Client: The target is a KGK family protein from Pleurocapsales, possibly a single domain of it: MELNEFLKQCEDDDVLCWKENLFKFKTIKYAIEYTFIHKIGNKITESLKQHHNINISDTNWFENGIPFSILKSGYKGWQKGKLKIKVVLEFEPDEPEKPESPLDDIRQDINEKNI

The starting antibody Fv, numbered sequentially along each chain, is: VH: QVQLVQSGAEVKKPGSSVKVSCKASGGTFSNYMISWVRQAPGQGLEWMGRIVTVYDIANYAQKFQGRVTITADESTSTAYMELSSLRSEDTAVYYCASKNFYRSDNDDDYDIWGQGTMVTVSS VL: DIQMTQSPSSLSASVGDRVTITCRASQGDDDDVAWYQQKPGKAPKLLIYDASRLHTGVPSRFSGSGSGTDFTFTISSLQPEDIATYYCQQEDLTSATFGGGTKVEIK

In silico complex, binder last:
């Protein structure tokens, strides 16, 4: 899983807030990444099997990709490669990021609560 | 390529605690999910819990919640399982087992088991 | 925690027979099911993962199928070296559960 530039600057113990719920950034990263790597890959393969009896034995859609060959219209033949799904988690601030905030102490207090 | 070596057998009294170690070699320890599985004599496999070292997140089977603590030390590539308030029914072989959290092009590092640690709880 | 009901608890079959073992999960939305083989005095060995995928080096006579709550493990032609106890396991974001096991013997 890739992160945008905003989230690359975040740490695992940084705190997220949804409504009144506080939790660590690592909790969401774990839930998303586990689900895509260990659950969704199999669902994609099963959907292809059910749709046209496309029986792909590999489920590694999200990391190394699955070997495929593509024949593009107007090209001389099959091009070998990998078909890979890229998951990007992004945070888009409502306003531009402000340098050096007096609120840094609030982050420290939340981390000490060990949520 | 990945190997898991566990600490030696232990004999414990009821009410005490045991801490079993699981040292990993080969591979990238920070990518491991390490599960603890026990087996009482003549009985089936029982999943106790798992640590996901990528995120330093541990989860426990409901049966063991409150008695078990699973940790990992990246500097020594070692996972630990501590079981407290021991009873005679905790007599079992305790296994650690690893998977890579990230899947590779093949599954060679999907199923690595330690040798097991016999823990005997007797008065 | 999800419950895994595995049946039968034991079976006896002849060499060459088709052997079928089933597991039923108490909740039916996850295909992250594995099948393990364990011989006496040994650690378990993974045979099947993601319900139907053979682990590296596992003979093709072993297979798995199923989705939702009902999962099946099959040995198409039982061999003498297949004498073992077999376990299903479901694994999730926060938990995992083994079935009760099936002891397979040769008649």

Consultant: Every structure and binding outcome here comes from computation, not measurement.

Client: The first round swaps heavy-chain N59G and Y102Q. Good idea or bad idea for binding?

Consultant: Bad idea; predicted binding drops. N59 only grazes target Y30, and glycine loses that touch. In CDR-H3, Y102 lies against target I37 and E63, while glutamine keeps only E63. Light-chain D92 also loses its salt bridge to target K39. The missing ring may matter, but neither swap is tested alone.

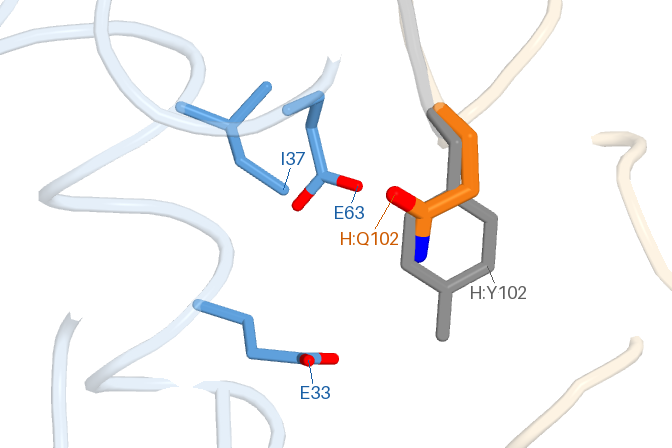
Heavy-chain Y102Q near target E33, I37 and E63, with the old side chain gray, the new one orange and target residues blue. Only one of the repeated predictions is pictured each time, with dashes for its possible hydrogen bonds; the description keeps to bonds found in a majority of the models.

Client: Would heavy-chain Y102A with light-chain R53S bind any differently from the running best?

Consultant: Yes, far more weakly, by prediction. Alanine hardly reaches target I37 and E63. In CDR-L2, R53 hydrogen-bonds to the target's S57 backbone and rests along S57 to T59, whereas serine makes no lasting contact. Shortening both side chains probably removes too much support.

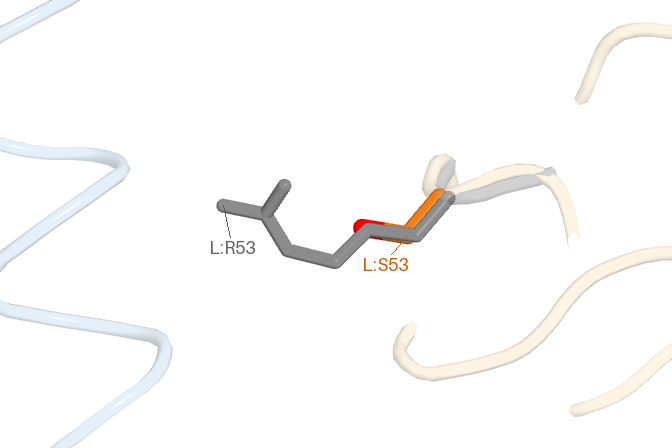
Light-chain R53S, with the old binder laid onto the new pose and no target residue near enough to draw.

Client: Verdict on heavy-chain R50K and R103I?

Consultant: Neutral, as modelled. Lysine preserves the hydrogen bond to target Y30. Isoleucine gives up arginine's bond to target T59 but retains the I37 packing and the backbone bond to E63, suggesting that position 103 needs no charge.

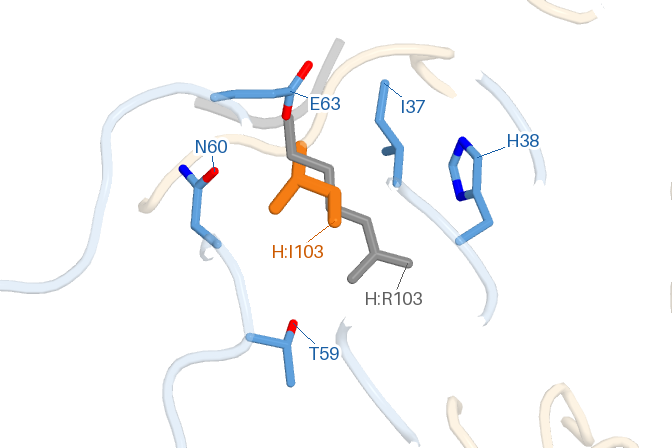
Heavy-chain R103I beside target I37, H38, T59, N60 and E63.

Client: Report the expected outcome of heavy-chain Y55W with light-chain D32Y.

Consultant: Likely much impaired, with no reliable docked structure. Y55, in CDR-H2, sits against target K26, K29 and Y30 and hydrogen-bonds to E33, while D32 pairs with target K39. Tryptophan lacks the hydroxyl and tyrosine lacks the charge, so either could be responsible.

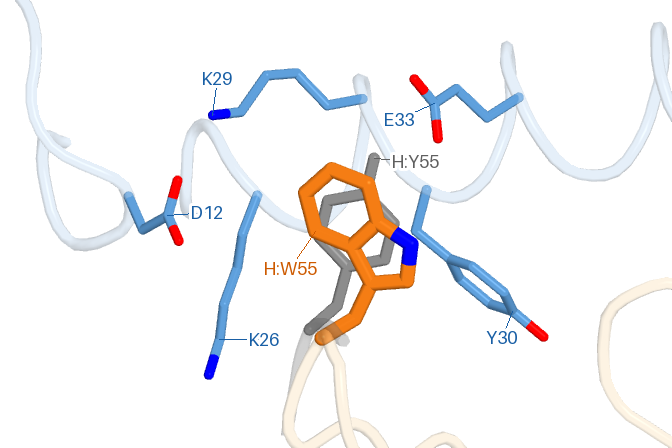
Heavy-chain Y55W with target D12, K26, K29, Y30 and E33.

Client: What affinity change is expected from heavy-chain V52L and Y102S plus light-chain R53Y?

Consultant: A large predicted decrease. Leucine adds bulk where V52 meets target Y30, serine removes the ring beside target I37 and E63, and tyrosine replaces the arginine bonded to target S57. The variant's placement is too uncertain to tell which matters.

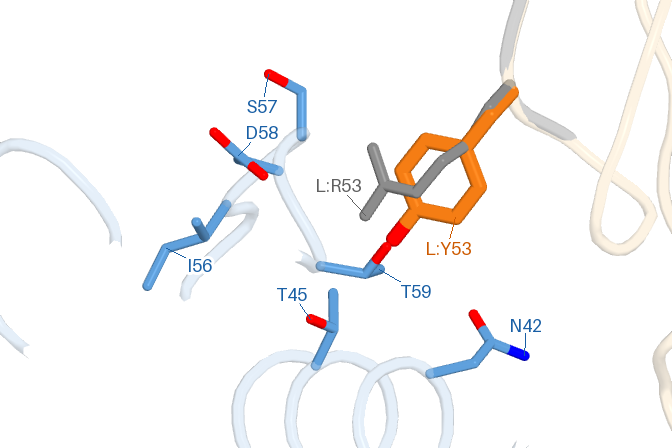
Light-chain R53Y, laid onto the earlier design's pose, near target N42, T45 and I56 to T59.

Client: Heavy-chain D56Q with light-chain D92N: good idea or bad?

Consultant: Neither, really. Predicted binding holds steady. Position 56 loses its backbone bond to target K26. Asparagine at 92 drops the salt bridge to target K39 but keeps the backbone bond to Y34. That bridge looks dispensable, perhaps because other aspartates lie nearby.

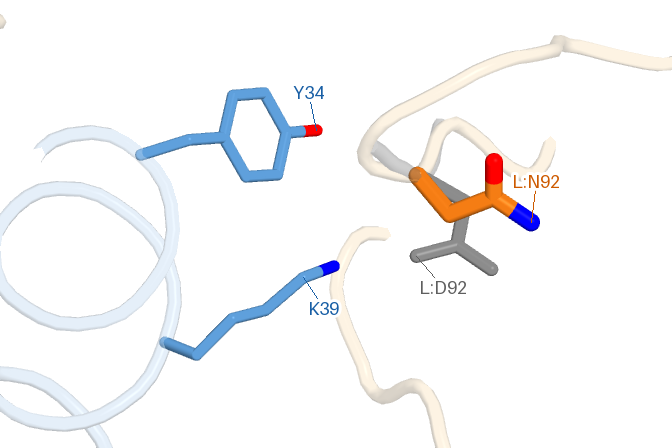
Light-chain D92N beside target Y34 and K39.

Client: Would light-chain D50Y, S52K and R53Y change binding?

Consultant: Yes, it is predicted to strengthen, making this the running best. D50 scarcely meets the target, but tyrosine lies against its H38 and N42 and bonds to the H38 backbone. Lysine at 52 reaches target E46 with a salt bridge, where serine had no stable contact. Y53 trades the target's S57 for a hydrogen bond to E46. Heavy-chain S104 also gains bonds to target T59 and N60, though heavy-chain Y102 leaves I37. Broader coverage of the target helix plausibly explains the gain.

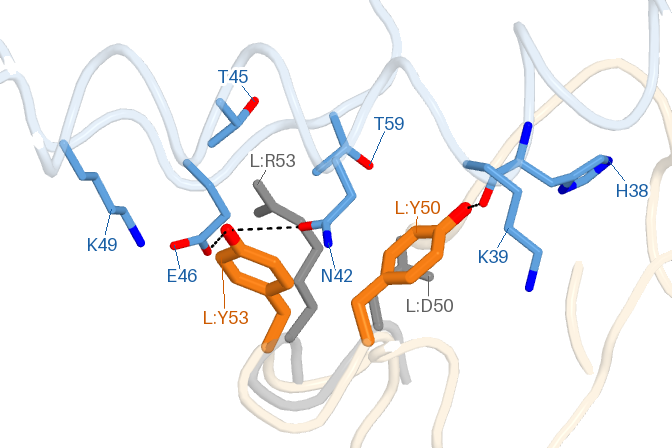
Light-chain R53Y and D50Y among target H38, K39, N42, T45, E46, K49 and T59.

Client: Verdict on heavy-chain Y55Q with light-chain D30G?

Consultant: Severely detrimental in the prediction, which finds no trustworthy binding arrangement. Glutamine can hydrogen-bond but cannot supply Y55's flat ring against target K26, K29 and Y30. Glycine removes a salt bridge to target K39 and may loosen CDR-L1.

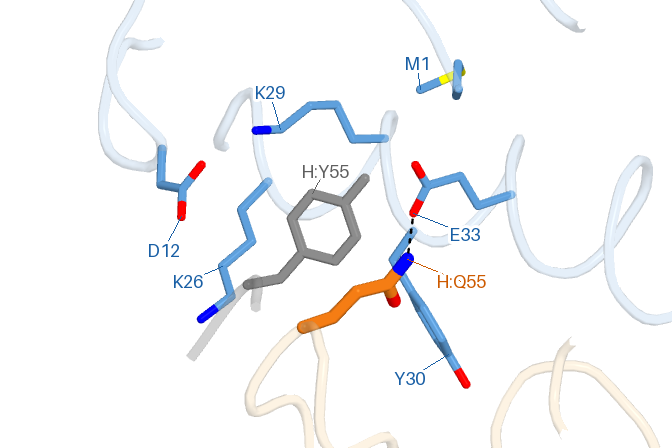
Heavy-chain Y55Q with target M1, D12, K26, K29, Y30 and E33.

Client: Report the expected outcome of heavy-chain F101A with light-chain Y50S.

Consultant: Likely far weaker, and the complex is poorly defined. F101 nestles among target Y30, E33, Y34 and H38, while Y50 covers target H38 and N42. Replacing both rings with small side chains presumably hollows out the interface.

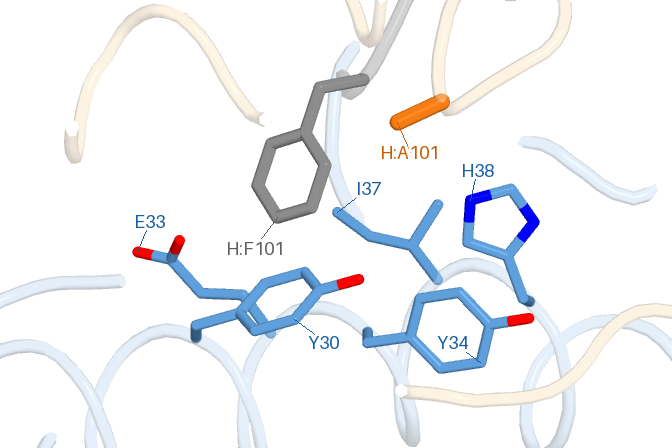
Heavy-chain F101A with target Y30, E33, Y34, I37 and H38.

Client: What affinity change is expected from heavy-chain N100S with light-chain L93Y?

Consultant: None to speak of is predicted. Position 100 only brushes target H38 either way. In CDR-L3, tyrosine reproduces leucine's packing against target Y30, A31 and Y34 and its backbone bond to Y30, so the extra bulk seems to add little.

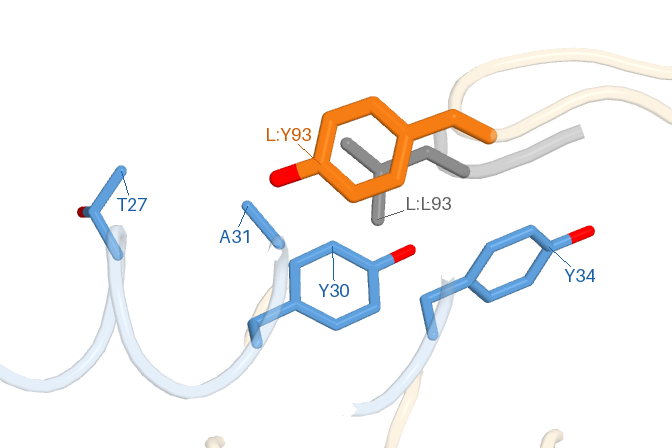
Light-chain L93Y beside target T27, Y30, A31 and Y34.

Client: Light-chain Y50F and D92I: good idea or bad?

Consultant: Neither; modelled binding stays level. Phenylalanine loses the bond to the target's H38 backbone but still covers H38 and N42, so the hydroxyl appears optional. Isoleucine keeps position 92's bond to target Y34, which uses the backbone.

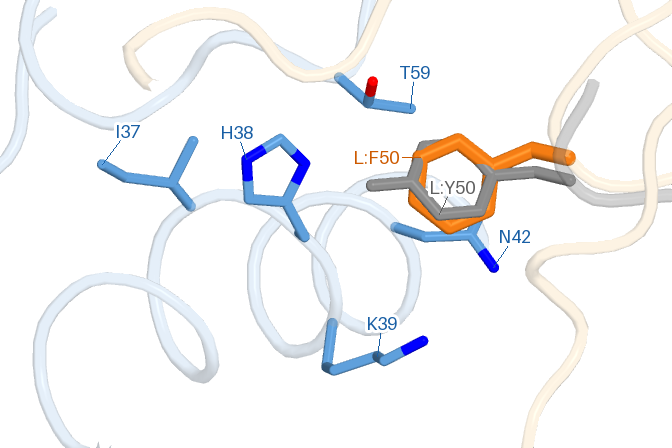
Light-chain Y50F near target I37, H38, K39, N42 and T59.

Client: Would light-chain Y53R and L93N bind any differently from the running best?

Consultant: Yes, more strongly in the model, and both carry forward. The restored arginine now hydrogen-bonds to target N42, lies along T45 and T59, and turns tyrosine's hydrogen bond with E46 into a salt bridge. Asparagine gives up target A31 but keeps Y30 and Y34. Light-chain D29 also takes over from D30 in pairing with target K39. Charge pairing at E46 is a plausible contributor, though it is not isolated.

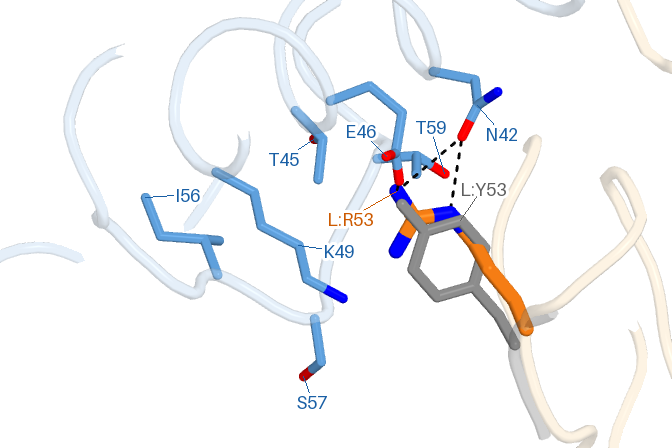
Light-chain Y53R among target N42, T45, E46, K49, I56, S57 and T59.

Client: Verdict on heavy-chain Y55R and D56E plus light-chain D30E?

Consultant: Strongly detrimental, as computed, with no dependable pose. Both glutamates keep the charge but lengthen residues that touch the target, at K26 and K43 respectively. Arginine replaces Y55's ring with a positive charge beside target K29. Every Y55 replacement so far accompanies a large predicted loss, though always alongside a CDR-L1 swap.

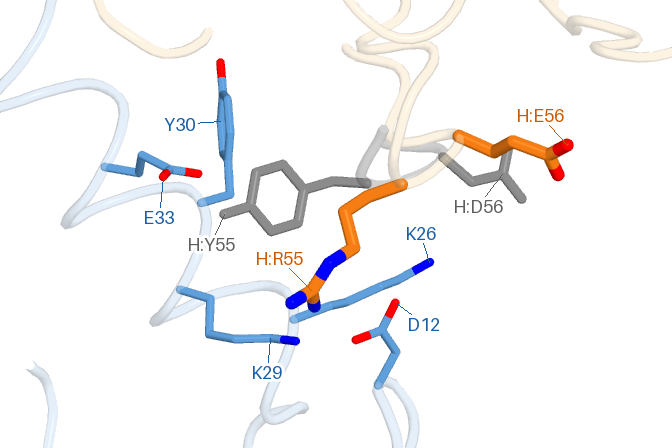
Heavy-chain Y55R and D56E, laid onto the earlier design's pose, near target D12, K26, K29, Y30 and E33.

Client: Report the expected outcome of light-chain D30W and Y50Q.

Consultant: Likely comparable to the running best. Tryptophan spreads over target T35, K39, I40 and K43, and light-chain D31 picks up the K43 salt bridge. Glutamine bonds to target N42 and the H38 backbone, but both it and heavy-chain F101 lack packing against H38. Gains and losses may cancel.

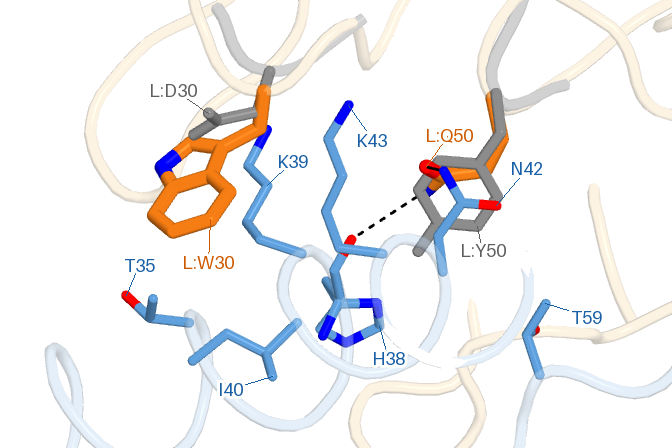
Light-chain Y50Q and D30W with target T35, H38, K39, I40, N42, K43 and T59.

Client: What affinity change is expected from heavy-chain S104I with light-chain D30W?

Consultant: A predicted increase, so both are kept. Isoleucine exchanges serine's hydrogen bonds around target I37, T59 and N60 for packing against H38 and N60, retaining a backbone bond to N60. Tryptophan covers target K39, I40 and K43, with light-chain D31 again pairing with K43. Added nonpolar contact may help at either site, this time with light-chain Y50 in place.

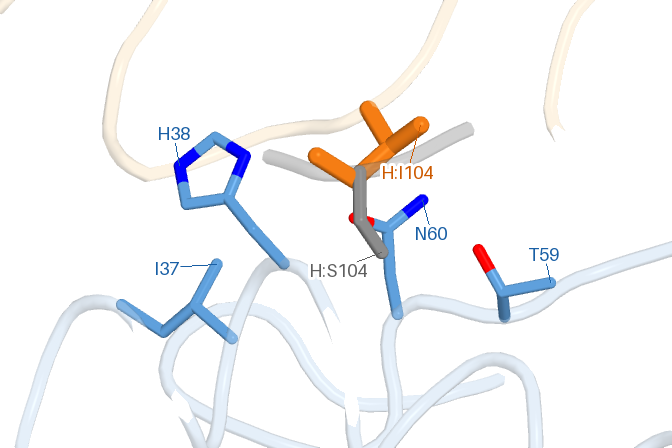
Heavy-chain S104I beside target I37, H38, T59 and N60.

Client: Which design comes out best overall?

Consultant: That last one, predicted to bind far better than the start, with a confidently modelled interface. It carries heavy-chain S104I and light-chain D30W, D50Y, S52K and L93N, with light-chain R53 restored: VH: QVQLVQSGAEVKKPGSSVKVSCKASGGTFSNYMISWVRQAPGQGLEWMGRIVTVYDIANYAQKFQGRVTITADESTSTAYMELSSLRSEDTAVYYCASKNFYRIDNDDDYDIWGQGTMVTVSS VL: DIQMTQSPSSLSASVGDRVTITCRASQGDWDDVAWYQQKPGKAPKLLIYYAKRLHTGVPSRFSGSGSGTDFTFTISSLQPEDIATYYCQQEDNTSATFGGGTKVEIK

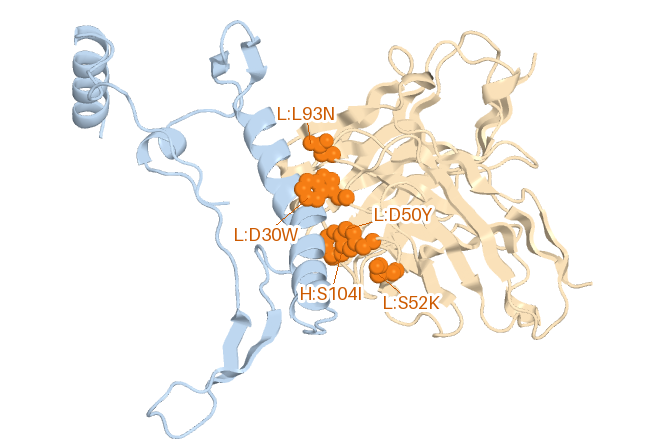
The final complex, with the target pale blue, the binder pale orange and side chains that differ from the start as orange spheres.

Client: What does this target want from a binder?

Consultant: The predictions favor aromatic cover along its helical face from K26 to H38, supplied by heavy-chain Y55 and F101, with heavy-chain Y102 beside target E63. Around target H38, they favor a ring at light-chain 50 and nonpolar bulk at heavy-chain 104. Target K39 and K43 suit light-chain aspartates at 29, 31 and 32, with tryptophan at 30 against their long side chains. Target E46 suits positive residues at light-chain 52 and 53.

Light-chain 92 and 93 hydrogen-bond through their backbones and tolerate varied side chains, as does heavy-chain 103. The predictions argue against replacing heavy-chain Y55, shrinking heavy-chain F101 or Y102, or losing the charge at light-chain 32, though each warning rests on combined swaps.